Client: The target is the PRC barrel domain of ribosome maturation factor RimM from Aliarcobacter butzleri.

Target sequence: KNEFFWFDLISCEVFENNLKLGTVKEIHRYPLNDYLEIITDSELVKKALPKNFLIPHIFDKFILNIDIENKRIDVINSFDI

Starting nanobody: QVKLQQSGGGLVQPGGSLRLSCAASESSFGLKVLGWYRQAPGNQRELVATIFIGSYTNYADSVKGRFTISRDNAKNTVYLQMNNLEPGDTAVYYCNLIEIDPDYDSNDYWGQGTQVTVSS

Predicted complex (target, then binder):
Amino acid sequence: KNEFFWFDLISCEVFENNLKLGTVKEIHRYPLNDYLEIITDSELVKKALPKNFLIPHIFDKFILNIDIENKRIDVINSFDI
Amino acid sequence: QVKLQQSGGGLVQPGGSLRLSCAASESSFGLKVLGWYRQAPGNQRELVATIFIGSYTNYADSVKGRFTISRDNAKNTVYLQMNNLEPGDTAVYYCNLIEIDPDYDSNDYWGQGTQVTVSS
């Protein structure tokens, strides 16, 4: 099952291809899509990446897997966001 | 190994526009930072613009509102649209790609450079 309560997603670590992108700070809910607000990992901010960004909560397009027990979200296609 | 091929520079009058292009030899821009830098004679290379995670961008203050970085993933190409050019924009422009590994090591790749000259 691919549905989770929004509060379960807070503080999950977000990865793409095993690179940690950051952690979920908040969920922004809109009529068409929910968005995950990510605090960008400090190591990436040091490389001049934005301090935060949004990932649309669209399974199979941007969200590959959600593991609430281990507080981990795997994403794909970040360059298309 | 990534090879970056630049095009699109030249001579333009103040107030004019140019579009720079940079094509990558490899197909993936995921987990990568793309950017444009410039270097005028006698100066250090300076950041112009970066793009990450699709549409997330940063710009140097001196170019905000005039320059736009964008990319076309199908063509493996990044662009810099430069509008309302000023003589202070005269420089060699370099496209840049940074690959970031899972342990946060990075490899930098640079294009060959494209001269932009804004003549007064």

Consultant: Every structure and effect on binding here is computed rather than measured.

Client: Numbering each chain sequentially, what do I53M and I98R do to the nanobody?

Consultant: This mutant is expected to be a much stronger binder. In CDR2, Met53 keeps isoleucine's contacts with target Phe53 and Ile81, though not Ser78. In CDR3, Ile98 has no steady partner, whereas the longer Arg98 donates a hydrogen bond to the target's Lys47 backbone. Binder Asn73 also gains backbone partners in target Asp80 and Ile81, while binder Tyr104 loses its bond to target Lys20. Neither change can be credited alone, and both enter the parent sequence.

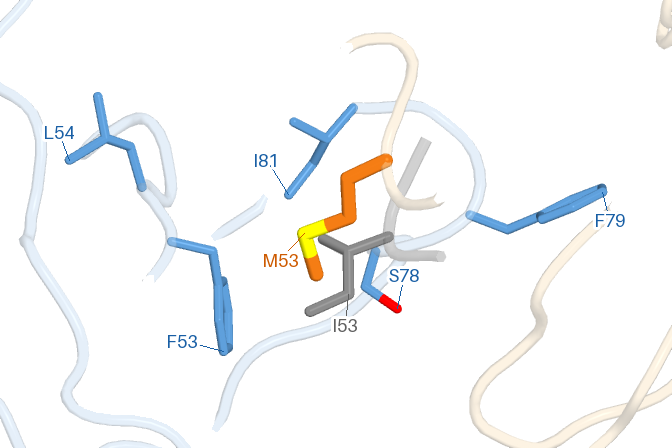
I53M near target Phe53, Ser78 and Ile81, with the old side chain gray, the new one orange and target residues blue. Throughout, dashed lines are the polar contacts of just the one model drawn; only those that persist from model to model count as bonds in the text.

Client: What about G30W in CDR1?

Consultant: It is expected to hurt badly. Gly30 only grazes target Asn17, and with tryptophan the complex cannot be placed reliably. The loop may need glycine's flexibility or small size.

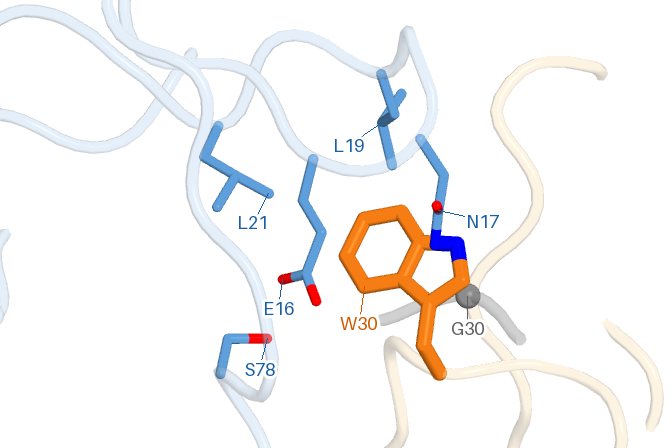
G30W near target Glu16, Asn17 and Leu19.

Client: And F52Y?

Consultant: That is a far poorer predicted binder. Phe52 rests against target Leu49, Pro50 and Phe53, and the mutant has no dependable binding arrangement. An added hydroxyl plausibly suits this nonpolar patch poorly.

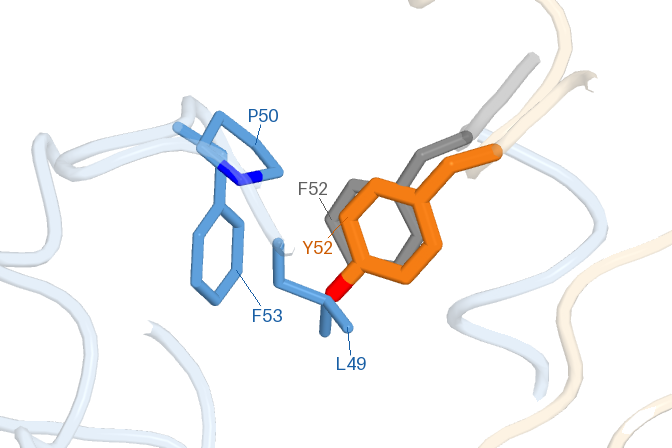
F52Y beside target Leu49, Pro50 and Phe53.

Client: Suppose L34V accompanies F52Y.

Consultant: Binding is much less likely, by the model. The nanobody docks differently, with Tyr52 leaving its patch for target Tyr35, Leu54 and Ile81 and hydrogen bonding to the Leu54 backbone. Val34 loses leucine's contact with target Phe79.

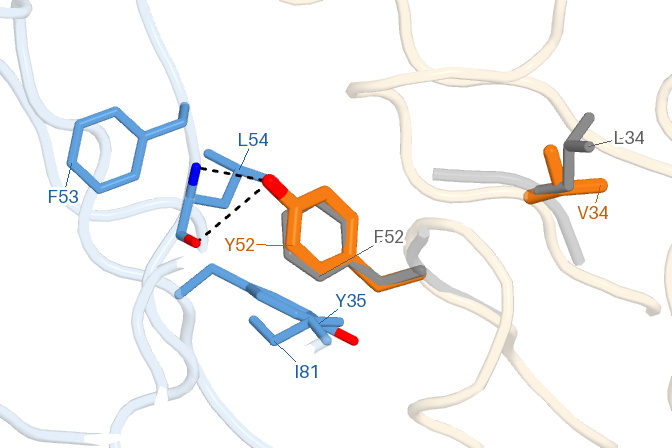
F52Y and L34V, with the old binder laid onto the new pose, near target Tyr35, Leu54 and Ile81.

Client: How about F52Y with Y56I?

Consultant: Expect a much weaker binder. The nanobody shifts, and Tyr52 bonds to target Glu16, keeping only Leu49 of its former partners. Ile56 still meets target Pro50 and Phe53 but cannot make tyrosine's hydrogen bond to the Leu54 backbone. Binder Leu34 and Arg71 also stop resting against target Phe79.

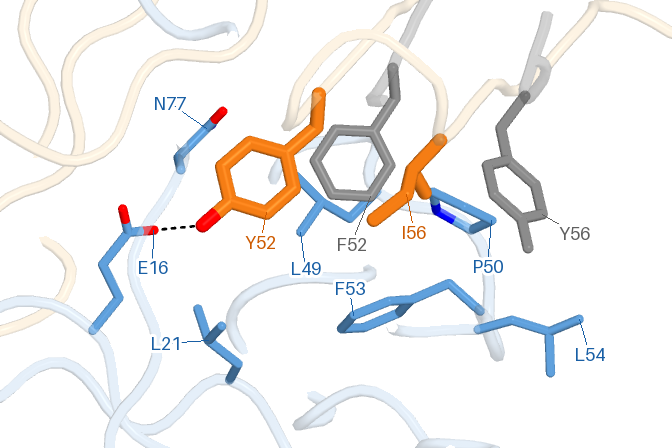
F52Y and Y56I near target Glu16, Leu49, Pro50 and Leu54.

Client: What does S55G do?

Consultant: It is expected to hurt greatly, and the mutant's placement is uncertain. Ser55 has no steady target contact, so contacts don't explain this. Glycine might loosen CDR2.

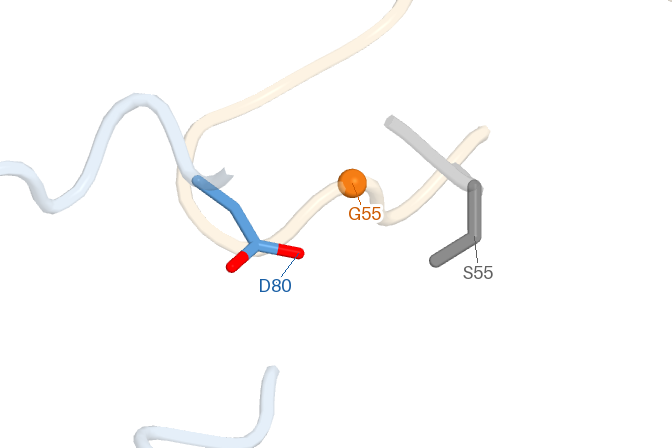
S55G near target Asp80.

Client: And L34V alone?

Consultant: It is a far poorer predicted binder. Valine still touches target Phe79, but binder Asn73 loses its bond to the target's Ile81 backbone. That seems little for such a drop, although the shorter, branched side chain may support this region less well.

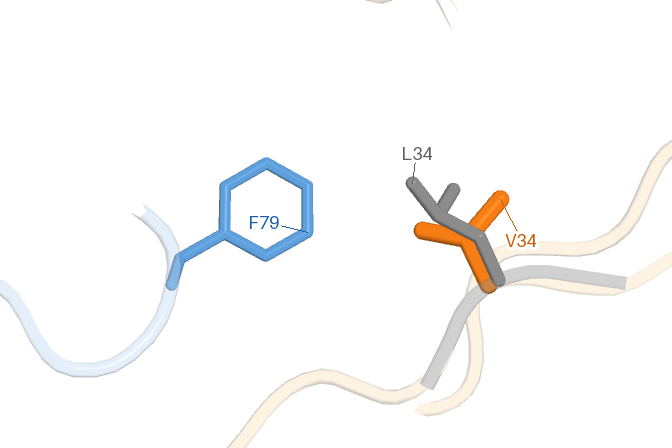
L34V beside target Phe79.

Client: What if F29N is paired with F52Y?

Consultant: The mutant is much less likely to bind, by the model. Position 29 only brushes target Asn17 either way. Tyr52 keeps target Leu49 and Pro50 but loses Phe53. Binder Gly54 gains a backbone bond to target Phe79, while binder Asn73 loses its bonds to target Asp80 and Ile81.

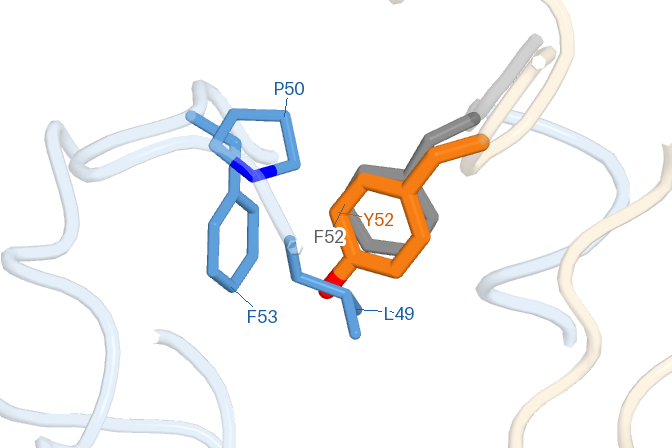
F52Y near target Leu49, Pro50 and Phe53.

Client: How does Y56V fare?

Consultant: It is expected to be a far weaker binder. Valine keeps target Pro50 and Phe53 but loses the Leu54 backbone bond, and binder Asn73 again gives up its backbone partners, despite gains elsewhere. Like isoleucine, valine lacks tyrosine's ring and hydroxyl, and either could matter.

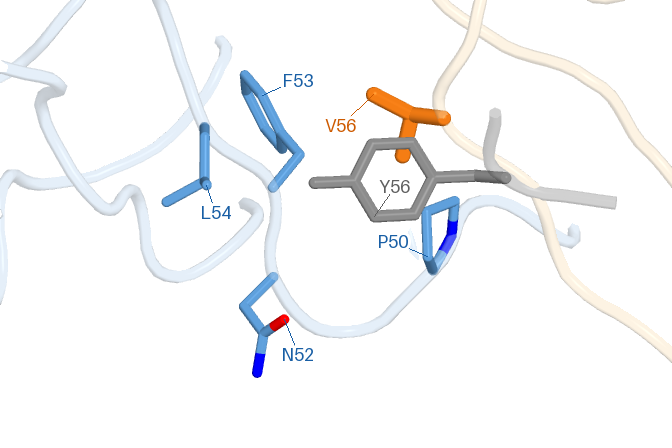
Y56V beside target Pro50, Phe53 and Leu54.

Client: What about L31F with F52V?

Consultant: Together they are expected to hurt severely. Leu31 normally nestles among target Leu19, Leu21, Leu44 and Leu49, and the mutant yields no trustworthy structure. Phenylalanine may crowd that cluster, or valine may leave Phe52's patch underfilled.

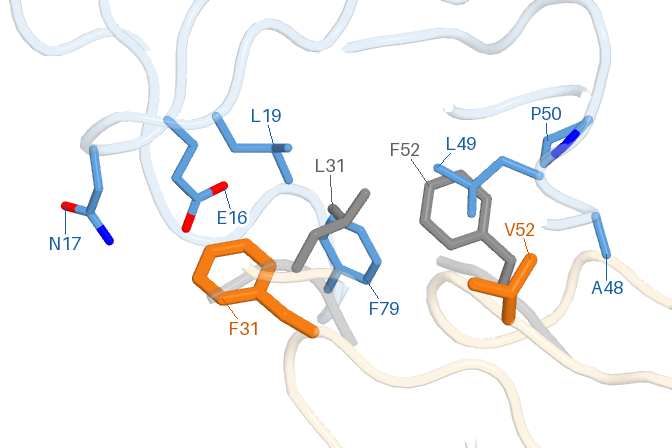
L31F and F52V near target Leu19, Leu49 and Pro50.

Client: And L31W with V33W?

Consultant: This is a much poorer predicted binder. Trp31 gains target Phe53 and a bond to Glu16 but loses Leu44, while Trp33 adds target Ala48 to valine's Leu49 contact. Binder Tyr56 loses target Pro50, and binder Asn73 swaps its backbone bonds for another bond to target Asp80. The bulky rings may disturb the surrounding fit.

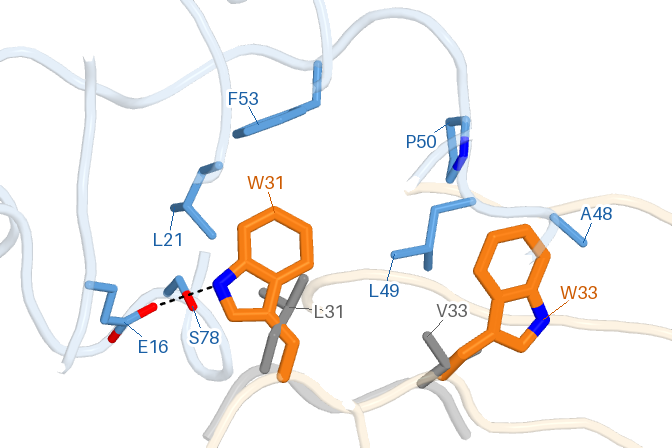
L31W and V33W near target Glu16, Leu21, Ala48 and Leu49.

Client: What does N107Y do?

Consultant: It is expected to help, and it joins the parent sequence. Neither asparagine nor tyrosine touches the target steadily, but binder Tyr104 regains its bond to the target's Lys20 backbone. The benefit may be indirect, through the shape of CDR3.

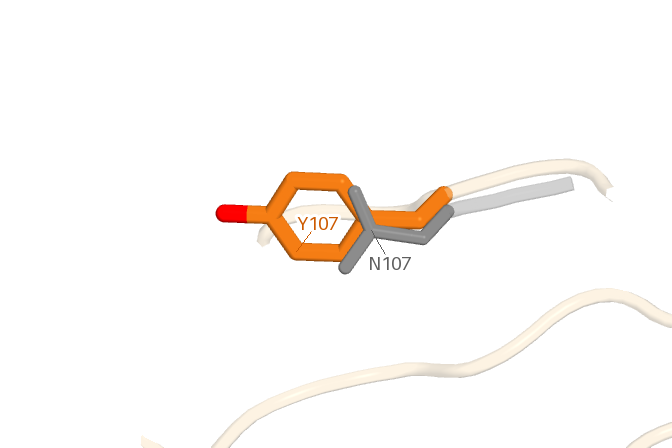
N107Y, with no target residue close enough to be drawn.

Client: What about F29N with M53I?

Consultant: The mutant is expected to be a much weaker binder. Asn29 loses the backbone bond that Phe29 now makes to target Asn17. Ile53 meets target Phe53, Ser78 and Ile81, as methionine does in this parent sequence. Hydrogen bonds rearrange nearby, and binder Arg98 loses its bond to target Lys47. Since position 29 also changes, this doesn't establish methionine's own worth.

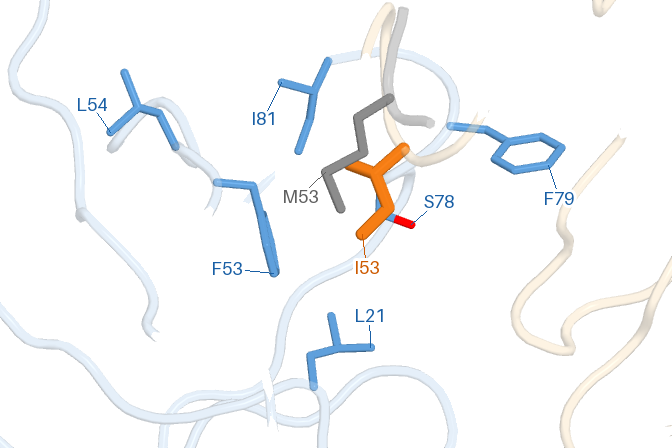
M53I near target Phe53, Ser78 and Ile81.

Client: And Y104D?

Consultant: It is expected to hurt heavily. Tyr104 lies against target Leu19, Glu43 and Leu44 and hydrogen bonds to Asp41 and the Lys20 backbone. Aspartate keeps only the bond from its own backbone to target Lys47. It probably lacks the reach, and it brings negative charge near the target's Asp41 and Glu43.

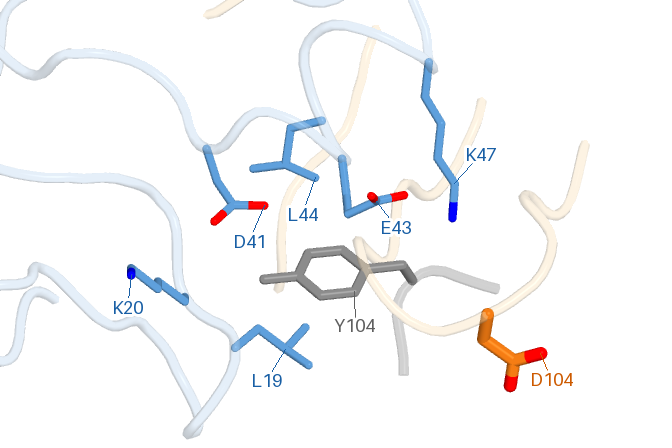
Y104D near target Leu19, Lys20, Asp41, Glu43 and Leu44.

Client: How do M53Y and R98W fare together?

Consultant: Binding becomes far less likely, by the model, and no reliable arrangement emerges. Rigid rings replace flexible side chains that meet target Phe53, Ser78 and Ile81 at position 53, and target Lys47 at position 98. Either ring could be a poor fit.

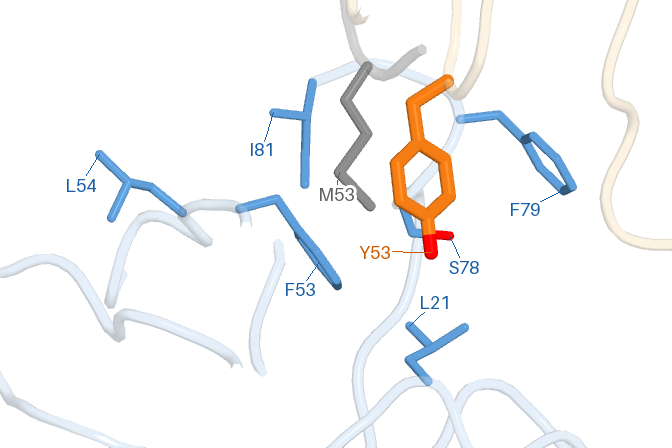
M53Y near target Phe53, Ser78 and Ile81.

Client: What about F29S with L31I?

Consultant: It is a much poorer predicted binder. Ser29 bonds to target Asn17 in place of the old backbone bond. Ile31 keeps target Leu19 and Leu21 but loses Leu44, and binder Tyr104 loses its bond to target Lys20. Side-chain shape may matter at 31, though losing Phe29's ring could also contribute.

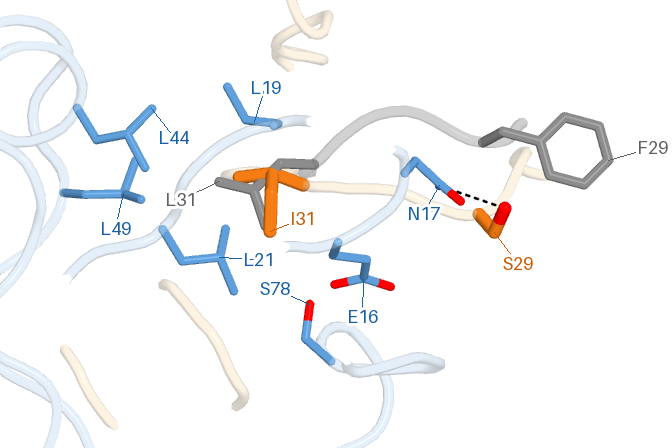
L31I and F29S near target Asn17, Leu19, Leu21 and Leu44.

Client: And M53Q with D105Y?

Consultant: Expect a far weaker binder. Gln53 bonds to the backbones of target Leu54 and Ser78 and keeps Ile81, but loses Phe53. Position 105 has no steady partner either way, yet binder Arg98 and Ser106 lose their bonds to target Lys47, and binder Tyr104 loses its bond to target Lys20. A polar residue at 53 or an altered CDR3 could be responsible.

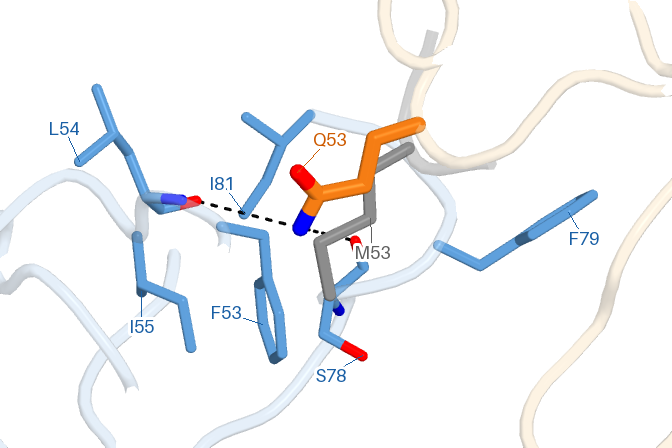
M53Q near target Phe53, Leu54, Ser78 and Ile81.

Client: Which design is best overall?

Consultant: The one carrying I53M, I98R and N107Y. It is a far better predicted binder than the start, with a confidently modelled interface.

Final nanobody: QVKLQQSGGGLVQPGGSLRLSCAASESSFGLKVLGWYRQAPGNQRELVATIFMGSYTNYADSVKGRFTISRDNAKNTVYLQMNNLEPGDTAVYYCNLREIDPDYDSYDYWGQGTQVTVSS

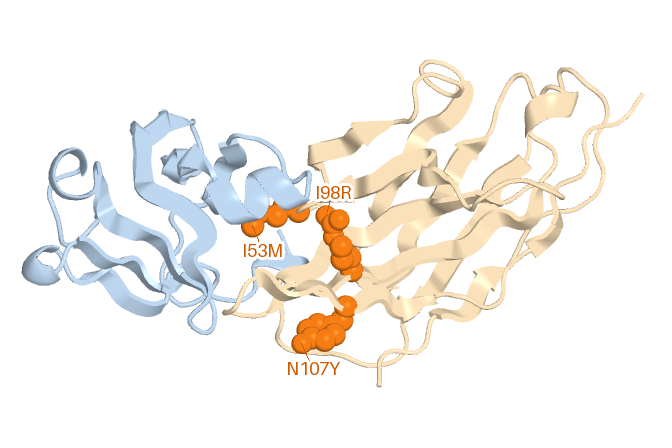
The final complex, with the target pale blue, the binder pale orange and side chains that differ from the start as orange spheres.

Client: So what does this target want from a binder?

Consultant: The predictions favor well-fitted nonpolar side chains, edged by hydrogen bonds to the target's backbone. Binder Leu31 fills the target's cluster of Leu19, Leu21 and Leu44, and binder Phe52 covers target Leu49, Pro50 and Phe53. Binder Met53 meets target Phe53 and Ile81, while binder Leu34 and Arg71 rest against target Phe79. Binder positions 56 and 104 favor tyrosine, which offers both a ring and a hydrogen-bonding hydroxyl. Binder Arg98 and Asn73 supply bonds to the backbone at target Lys47 and at Asp80 and Ile81, and binder Tyr107 appears to help indirectly.

Within the binder, the predictions argue against tyrosine at 52, valine at 34 or 56, aspartate at 104, tryptophan at 30 and glycine at 55. Replacing Phe29 or Leu31, or adding rings at 33, 53 or 98, also looks unfavorable, though that evidence comes only from paired changes.